An exposed strand offers backbone groups that need hydrogen-bond partners, while nearby helices present aromatic, aliphatic and charged side chains. A binder must satisfy both kinds of surface at this site on an alpha/beta hydrolase from Bacteroidota. All structures and binding effects described here come from a prediction model, not from laboratory tests.

Target: MVAYAYAAQYPNEVKKLALMDALLPGIEPVWSQVSASAWWFGFFSWQPSGSIVSGKEKEFLTGFWHVVAFAKDSFTKEESAEFIRAYSLNGVITGSFRWFGAFSQDAKDNVELMKTKLNMPVLTMGGQYFAAAFLKEHTKIVANDVHETNIPNSGHWLVQENTAAVQKGLLEFFLEKK

Starting 77-residue minibinder: MSSRLVSSGAVEIVLKRNPDGSYDFILDAINVPLGPPRRSTMIVRIENGKITSMEVRESEENEAAWRELFEEIAKEL

Structure prediction before any mutation:
């Protein structure tokens, strides 16, 4: 997660920041609670996970999407097929999982950066069945001006699960004169 | 024919104001477990209320949908 770190290091350059179902590594207590309870944080960061899933991307992705998505048909059949095709390309699923391996360094960086709170407006946009429960209070630890727009009937994949609510929330936040 | 916003689960958007009065939107999506091995990043430059450049590493249809959203915002910046 890069945008928070950028805003914390260059606050005078950043007018607004939006965090859409995006957890901030290292910002406690939520970081430890979510990373411990969400089994995929451990699995994706486990070195052999990519090779275990290679050749089984369709089965894995469709099963994973059902675990963390609320809206059963949030992806069209065509979108699902394209995403599965992309992840099935050589090395892609492994590379995607390695992003979770970087969270420990992100957590270390963020612990230092959080010593100065952000002052620009920050939107937290959490899915009703995932980050809505924690994202606002989690972000208020590092930011003084937190705006919340939670997305109804949505899990982690906000954009796919309720596109209209996401668009409305983003327009309202970015068009607001503050 | 309808494009719609498509992204991974976690998305971060920065609105940056440049010294010359232009703006950048920097959208960062971690495509886990969706999309290519590289992080999806959109960098949208706005000058005088219009998009003047946009770099996207997602499909052309997804670029069009995000462009529509950022164009609406740009008119008011």
């Amino acid at each position: 997660m890069v945008a928070y770190a950028y805003a914390a290091q260059y606050p005078n350059e950043v007018k607004k920041l939006a965090l859409m179902d995006a957890l901030l590594p290292g910002i406690e207590p939520v970081w430890s609670q979510v990373s411990a309870s969400a089994w995929w944080f451990g699995f994706f960061s486990w070195q052999p996970s990519g090779s275990i899933v290679s050749g089984k991307e369709k089965e894995f992705l469709t099963g994973f999407w059902h675990v963390v998505a609320f809206a059963k048909d949030s992806f069209t059949k065509e979108e699902s097929a394209e995403f599965i095709r992309a992840y099935s390309l050589n090395g892609v699923i492994t590379g995607s999982f390695r992003w979770f391996g970087a969270f420990s360094q992100d957590a270390k960086d963020n612990v230092e950066l959080m010593k100065t709170k952000l002052n620009m407006p920050v939107l937290t946009m959490g899915g009703q069945y995932f980050a809505a429960a924690f994202l606002k209070e989690h972000t208020k630890i590092v930011a003084n001006d937190v705006h919340e727009t939670n997305i109804p009937n949505s899990g982690h994949w906000l954009v796919q699960e309720n596109t209209a609510a996401v668009q409305k929330g983003l327009l309202e936040f970015f068009l607001e004169k503050k | 024919m309808s494009s719609r916003l498509v992204s991974s689960g976690a998305v971060e958007i920065v609105l940056k104001r440049n010294p010359d009065g232009s703006y950048d939107f920097i959208l960062d999506a971690i495509n886990v477990p969706l999309g290519p091995p590289r992080r999806s990043t959109m960098i949208v430059r706005i000058e005088n209320g219009k998009i003047t450049s946009m770099e996207v590493r997602e499909s052309e249809e997804n670029e069009a949908a995000w462009r529509e959203l950022f164009e609406e915002i740009a008119k008011e910046l």

The binder's first strand pairs with target residues Lys15 to Met20, its helix lies against target Leu170 to Leu175, and a loop approaches target Tyr87. Each candidate is made from the current lead, initially this design. Mutations always name binder residues, and the partners they touch belong to the target.

Candidate 1 combines p.Leu5Asn, p.Val11Phe and p.Ile73Leu. Leu5 touches Thr163 and Gln167, Val11 pairs with Met20, and Ile73 meets Phe174 and Leu175. The set is predicted to be harmful. Phe11 adds Val159 and Leu73 adds Leu171, but Asn5 disengages and the binder shifts, perhaps to accommodate the larger strand residue.

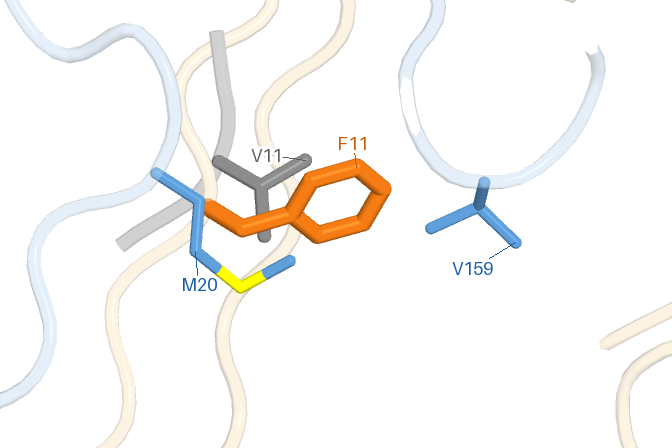
The p.Val11Phe site, with the old side chain gray, the new one orange, and target Met20 and Val159 blue. Throughout, dashed lines are the polar contacts of just the one model drawn; the description keeps to bonds found in a majority of the models.

Candidate 2 carries p.Ala10Ile, p.Pro33Ala and p.Leu34Phe. Ala10 touches Ala22, Pro33 meets Phe44 and Tyr87, and Leu34 rests on Trp65 and Trp157. The change is predicted to be harmless but no improvement, so it is not kept. Phe34 settles among Phe44, Tyr87 and Phe97 while Ala33 moves to His156 and Trp157, suggesting that the loop merely trades partners.

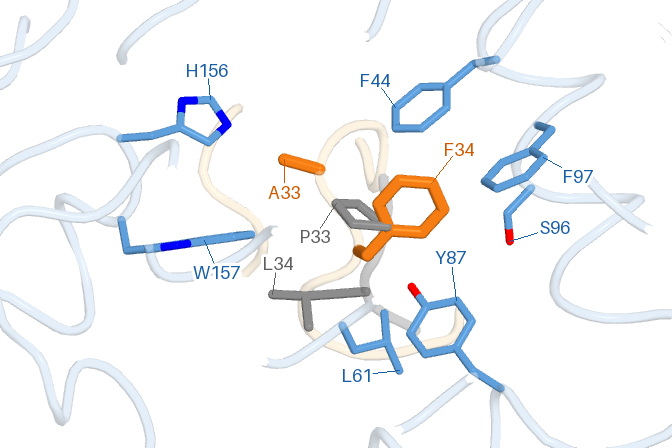
Mutations p.Leu34Phe and p.Pro33Ala with target Phe44, Tyr87, Phe97 and Trp157.

Candidate 3 introduces p.Arg4Lys, p.Leu15Ala and p.Asp28Asn. Arg4 forms a salt bridge to Glu79 and hydrogen bonds to Ser74 and Thr163, Leu15 touches Lys15 and Phe174, and Asp28 grazes Val2. The predicted effect is harmful. Ala15 preserves strand pairing, but Lys4 loses arginine's polar links, which may contribute.

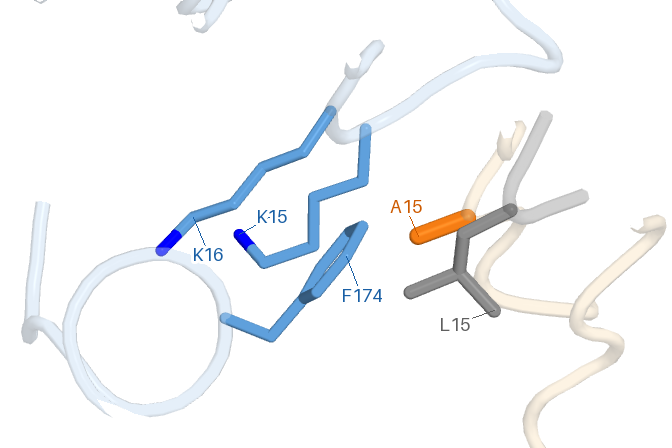
Mutation p.Leu15Ala with target Lys15, Lys16 and Phe174.

Candidate 4 makes p.Arg17Trp, p.Pro33Met and p.Arg39Asp, where the old side chains touch Lys15, Phe44 and Trp99 respectively. Predicted to be neutral, it leaves the current lead in place. Met33 reaches Trp40, Phe64, Phe130 and His156, while Asp39 leaves Trp99, so gains and losses may cancel.

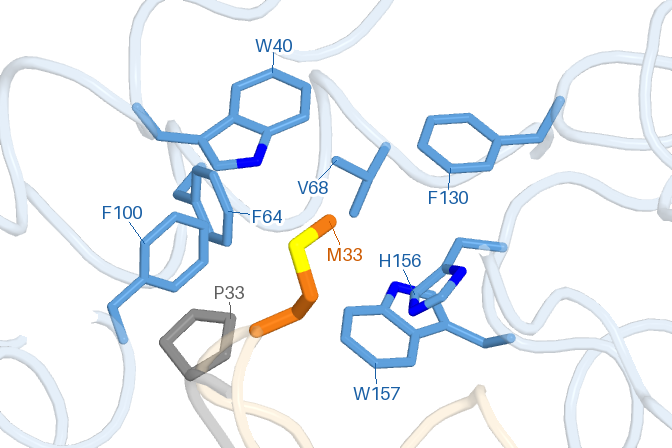
Mutation p.Pro33Met with target Trp40, Phe64, Phe130 and His156.

Candidate 5 joins p.Leu15Ile, p.Pro33Ala and p.Glu72Phe, at residues resting on Phe174, Phe44 and Leu171 respectively. Together they are predicted to be harmful. Phe72 adds Gln167, but binder Arg17 loses its backbone bond to Glu13, hinting at a frayed strand end.

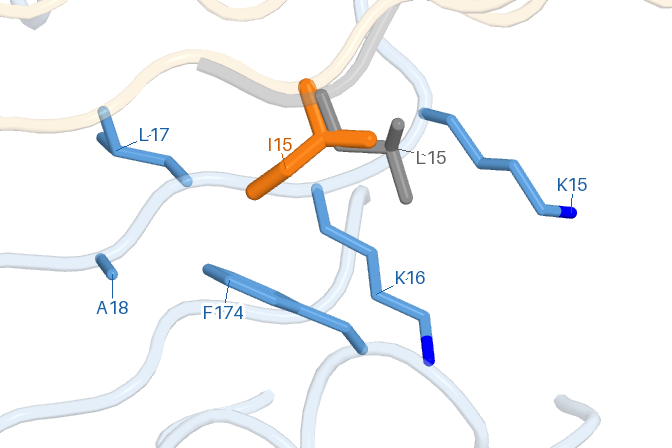
Mutation p.Leu15Ile with target Lys15, Lys16 and Phe174.

Candidate 6 brings p.Val32Phe, p.Pro36Leu and p.Asn62Phe. Val32 touches Trp99, and the other two have no lasting partner. The combination is predicted to be helpful and becomes the current lead. Phe32 nestles among Phe44, Tyr87, Phe97 and Phe100, Leu36 covers Phe83 and Ala86, and Phe62 stays off the interface. Burying more hydrophobic surface is the likely benefit, though no single mutation can claim it.

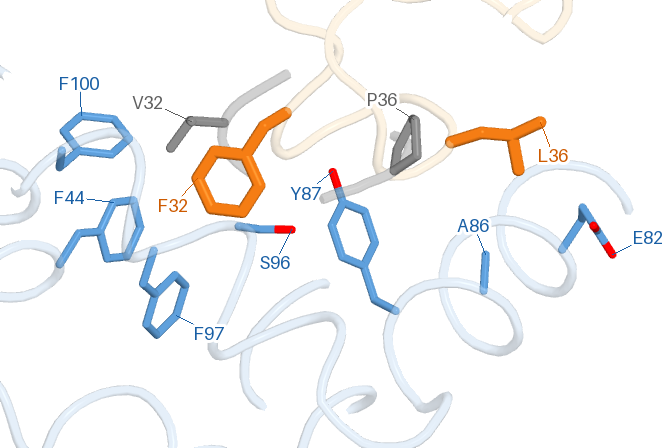
Mutations p.Val32Phe and p.Pro36Leu with target Phe44, Ala86, Tyr87, Phe97 and Phe100.

Candidate 7 comprises p.Leu5Phe, p.Asp28Glu and p.Arg38Leu. Leu5 now touches Glu79 and Phe83, Asp28 brushes target Met1 and Val2, and Arg38 has no stable partner. This set is predicted to be helpful, and all three pass into the current lead. Phe5 lies along Glu78, Glu79 and Glu82, Glu28 meets target Met1, and Leu38 reaches Ser96. The binder's own Met1 gains Val159 and Val166, so a better-seated N-terminal loop may contribute.

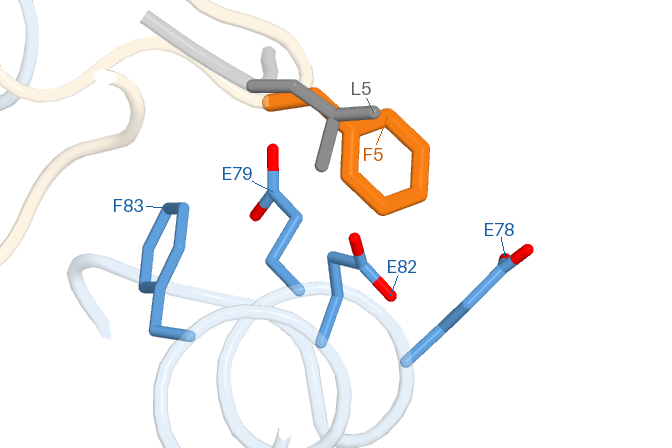
Mutation p.Leu5Phe with target Glu78, Glu79, Glu82 and Phe83.

Candidate 8 applies p.Phe5Leu, p.Gly35Pro and p.Glu76Arg. Phe5 covers those glutamates, the Gly35 backbone bonds to Tyr87, and Glu76 touches Leu175. The result is predicted to be harmful. Pro35 exchanges the hydrogen bond for contact with Phe83, and Leu5 moves to Val159, Thr163 and Val166, apparently displacing binder Met1.

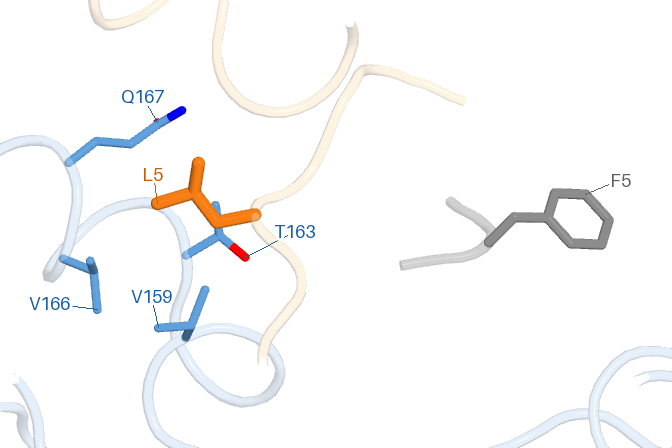
Mutation p.Phe5Leu with target Val159, Thr163 and Val166, the old binder overlaid on the new pose.

Candidate 9 contains p.Met1Leu, p.Pro33Ile and p.Leu34Ala. Binder Met1 covers the Val159 patch, Pro33 touches Phe64 and Trp157, and Leu34 meets Trp65, Phe75 and Trp157. These mutations are predicted to be harmful. Leu1 keeps the same partners, but Ile33 leaves Trp157 and Ala34 makes only a backbone bond to Tyr87, probably loosening the loop.

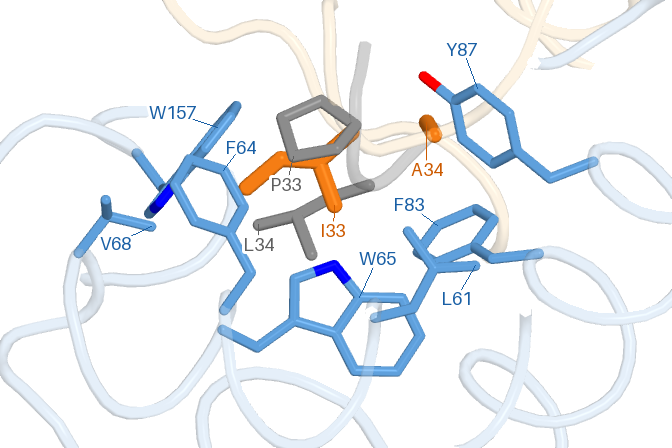
Mutations p.Pro33Ile and p.Leu34Ala with target Phe64, Trp65, Tyr87 and Trp157.

Candidate 10 has p.Ala10Ser, p.Phe32His and p.Pro33Gly. Ala10 touches Ala22 and His156, Phe32 fills the aromatic pocket, and Pro33 meets Phe64 and Trp157. A harmful effect is predicted. Ser10 bonds to Asp21, but His32 leaves the pocket for His156 and Trp157. A polar ring beside a flexible glycine plausibly anchors the loop poorly.

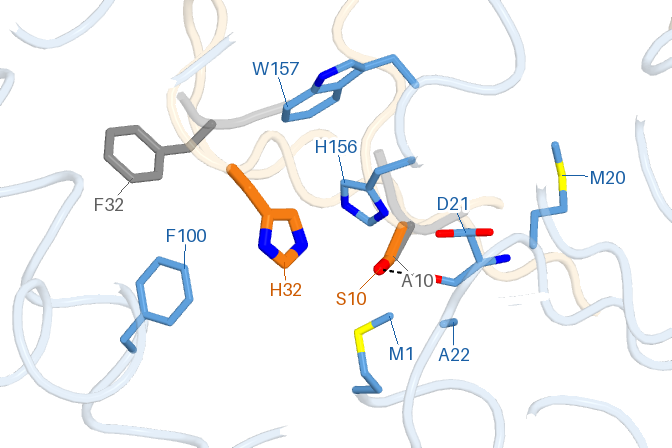
Mutations p.Phe32His and p.Ala10Ser with target Asp21, Ala22, His156 and Trp157.

Candidate 11 combines p.Ser2Asn, p.Phe5His and p.Pro33Val. Ser2 skims Val159 and Thr163, Phe5 lies on the glutamates, and Pro33 on Phe64 and Trp157. The trio is predicted to be harmful. Asn2 and His5 hold no partner and Val33 makes just a backbone bond to Tyr87, so lost packing may explain it.

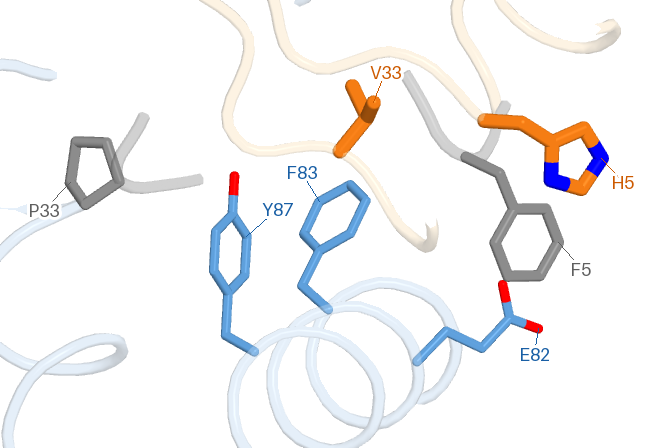
Mutations p.Pro33Val and p.Phe5His with target Glu82, Phe83 and Tyr87, the old binder overlaid on the new pose.

Candidate 12 makes p.Glu12Ile, p.Phe25Trp and p.Asn31Ile. Glu12 hydrogen-bonds to the Ala3 backbone, Phe25 touches Phe174, and Asn31 grazes Tyr87 and Trp157. The predicted effect is very harmful. Trp25 retains Phe174, and Ile12 adds Leu17 but cannot make the side-chain hydrogen bond. That loss may matter, as may binder Met1 slipping off its patch.

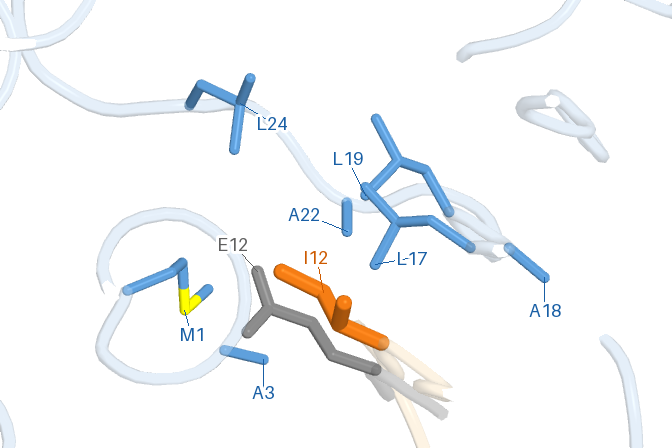
Mutation p.Glu12Ile with target Ala3, Leu17, Leu19 and Ala22.

Candidate 13 groups p.Glu12Ile with p.Leu15Phe and p.Ile73Ala. Glu12 bonds to Ala3, while Leu15 and Ile73 both touch Phe174. It too is predicted to be severely harmful. Phe15 keeps its partners, but Ala73 no longer reaches Phe174 and the Ala3 bond again disappears. The repetition casts suspicion on Ile12 without isolating it.

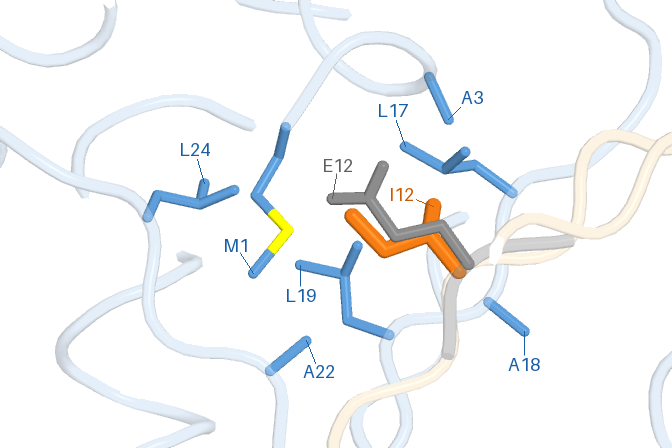
Mutation p.Glu12Ile with target Met1, Ala3, Leu17 and Leu19.

Candidate 14 introduces p.Lys16Phe, p.Glu28Tyr and p.Pro33Ile. Lys16 forms a salt bridge to Glu13 and a hydrogen bond to Tyr6, Glu28 touches target Met1, and Pro33 meets Phe64 and Trp157. The exchange is predicted to be harmful. Tyr28 moves to Val2 and Ala3, and Ile33 loses Trp157. Phe16 still touches Tyr6 and Glu13, but packing probably cannot replace lysine's polar bonds.

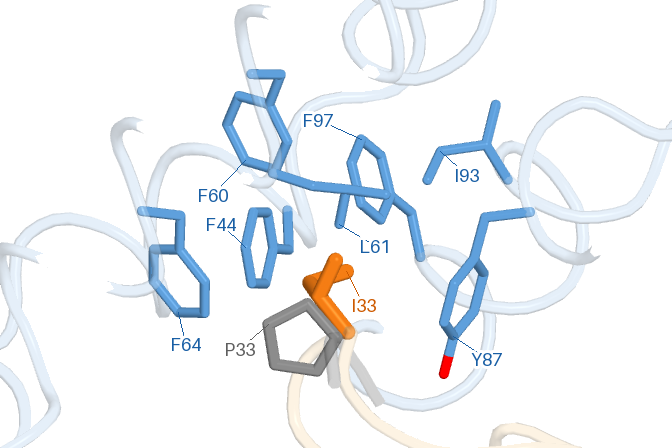
Mutation p.Pro33Ile with target Phe44, Phe64 and Tyr87.

Candidate 15 carries p.Leu15Ala, p.Ile30Val and p.Phe32Pro, at residues touching Phe174, Trp99 and the aromatic pocket respectively. The set is predicted to be very harmful. The binder cannot be placed reliably, so contacts offer no explanation, though shrinking three hydrophobic side chains together is a plausible cause.

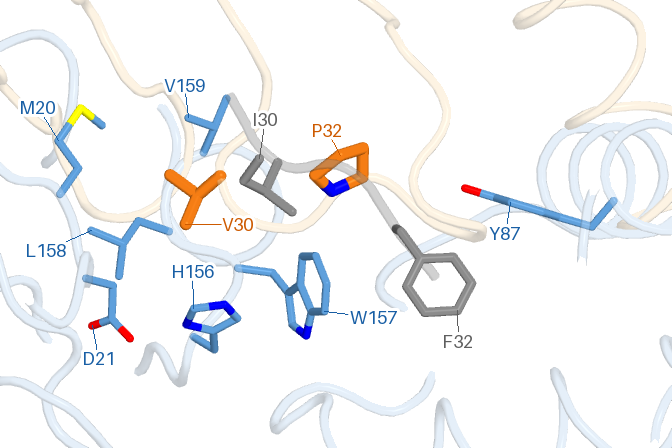
Mutations p.Phe32Pro and p.Ile30Val with target Tyr87, His156 and Trp157, the variant overlaid on the earlier pose.

Candidate 16 brings p.Phe5Tyr, p.Leu38Asp and p.Leu69Lys. Phe5 covers the glutamates, Leu38 touches Ser96, and Leu69 meets Gln167, Leu170 and Leu171. The outcome is predicted to be harmful. Asp38 gains a hydrogen bond to Ser96, but Tyr5 disengages and Lys69 only brushes Leu171, losses that likely outweigh it.

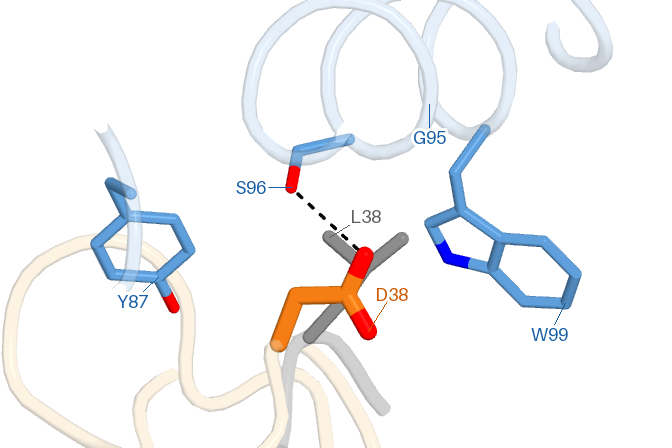
Mutation p.Leu38Asp with target Tyr87, Ser96 and Trp99.

The best design is candidate 7, predicted to be far better than the start. It carries p.Leu5Phe, p.Asp28Glu, p.Val32Phe, p.Pro36Leu, p.Arg38Leu and p.Asn62Phe.

Final sequence: MSSRFVSSGAVEIVLKRNPDGSYDFILEAINFPLGLPLRSTMIVRIENGKITSMEVRESEEFEAAWRELFEEIAKEL

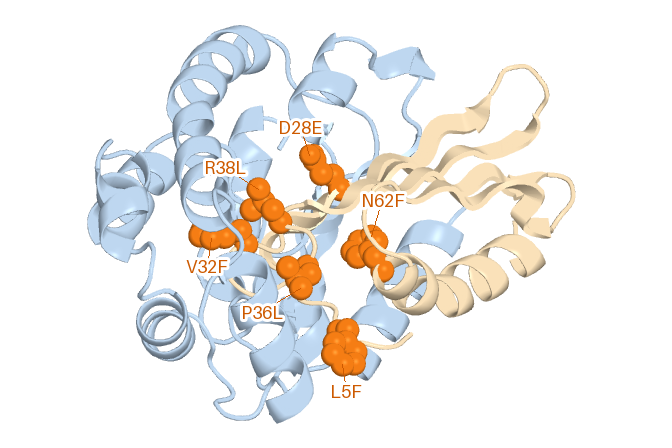
The final complex, with the target pale blue, the binder pale orange, and side chains that differ from the start as orange spheres.

The predictions favor a binder strand, residues 11 to 15, paired with the target's backbone and flanked by hydrophobic anchors. Because mutations came in groups, each preference is an inference. In the binder's loops, the favored residues are Phe32 in the aromatic pocket, Pro33 and Leu34 against Trp157, Leu36 on Phe83, and Phe5 along the glutamates, with binder Met1 seated near Val159. Binder Leu15, Leu69 and Ile73 supply nonpolar bulk for the target helix around Leu171 and Phe174, while Glu12 and Lys16 supply polar bonds. The predictions disfavor shrinking the anchors, putting polar groups at binder positions 5, 32 or 69, and trading those polar bonds for hydrophobic contact alone.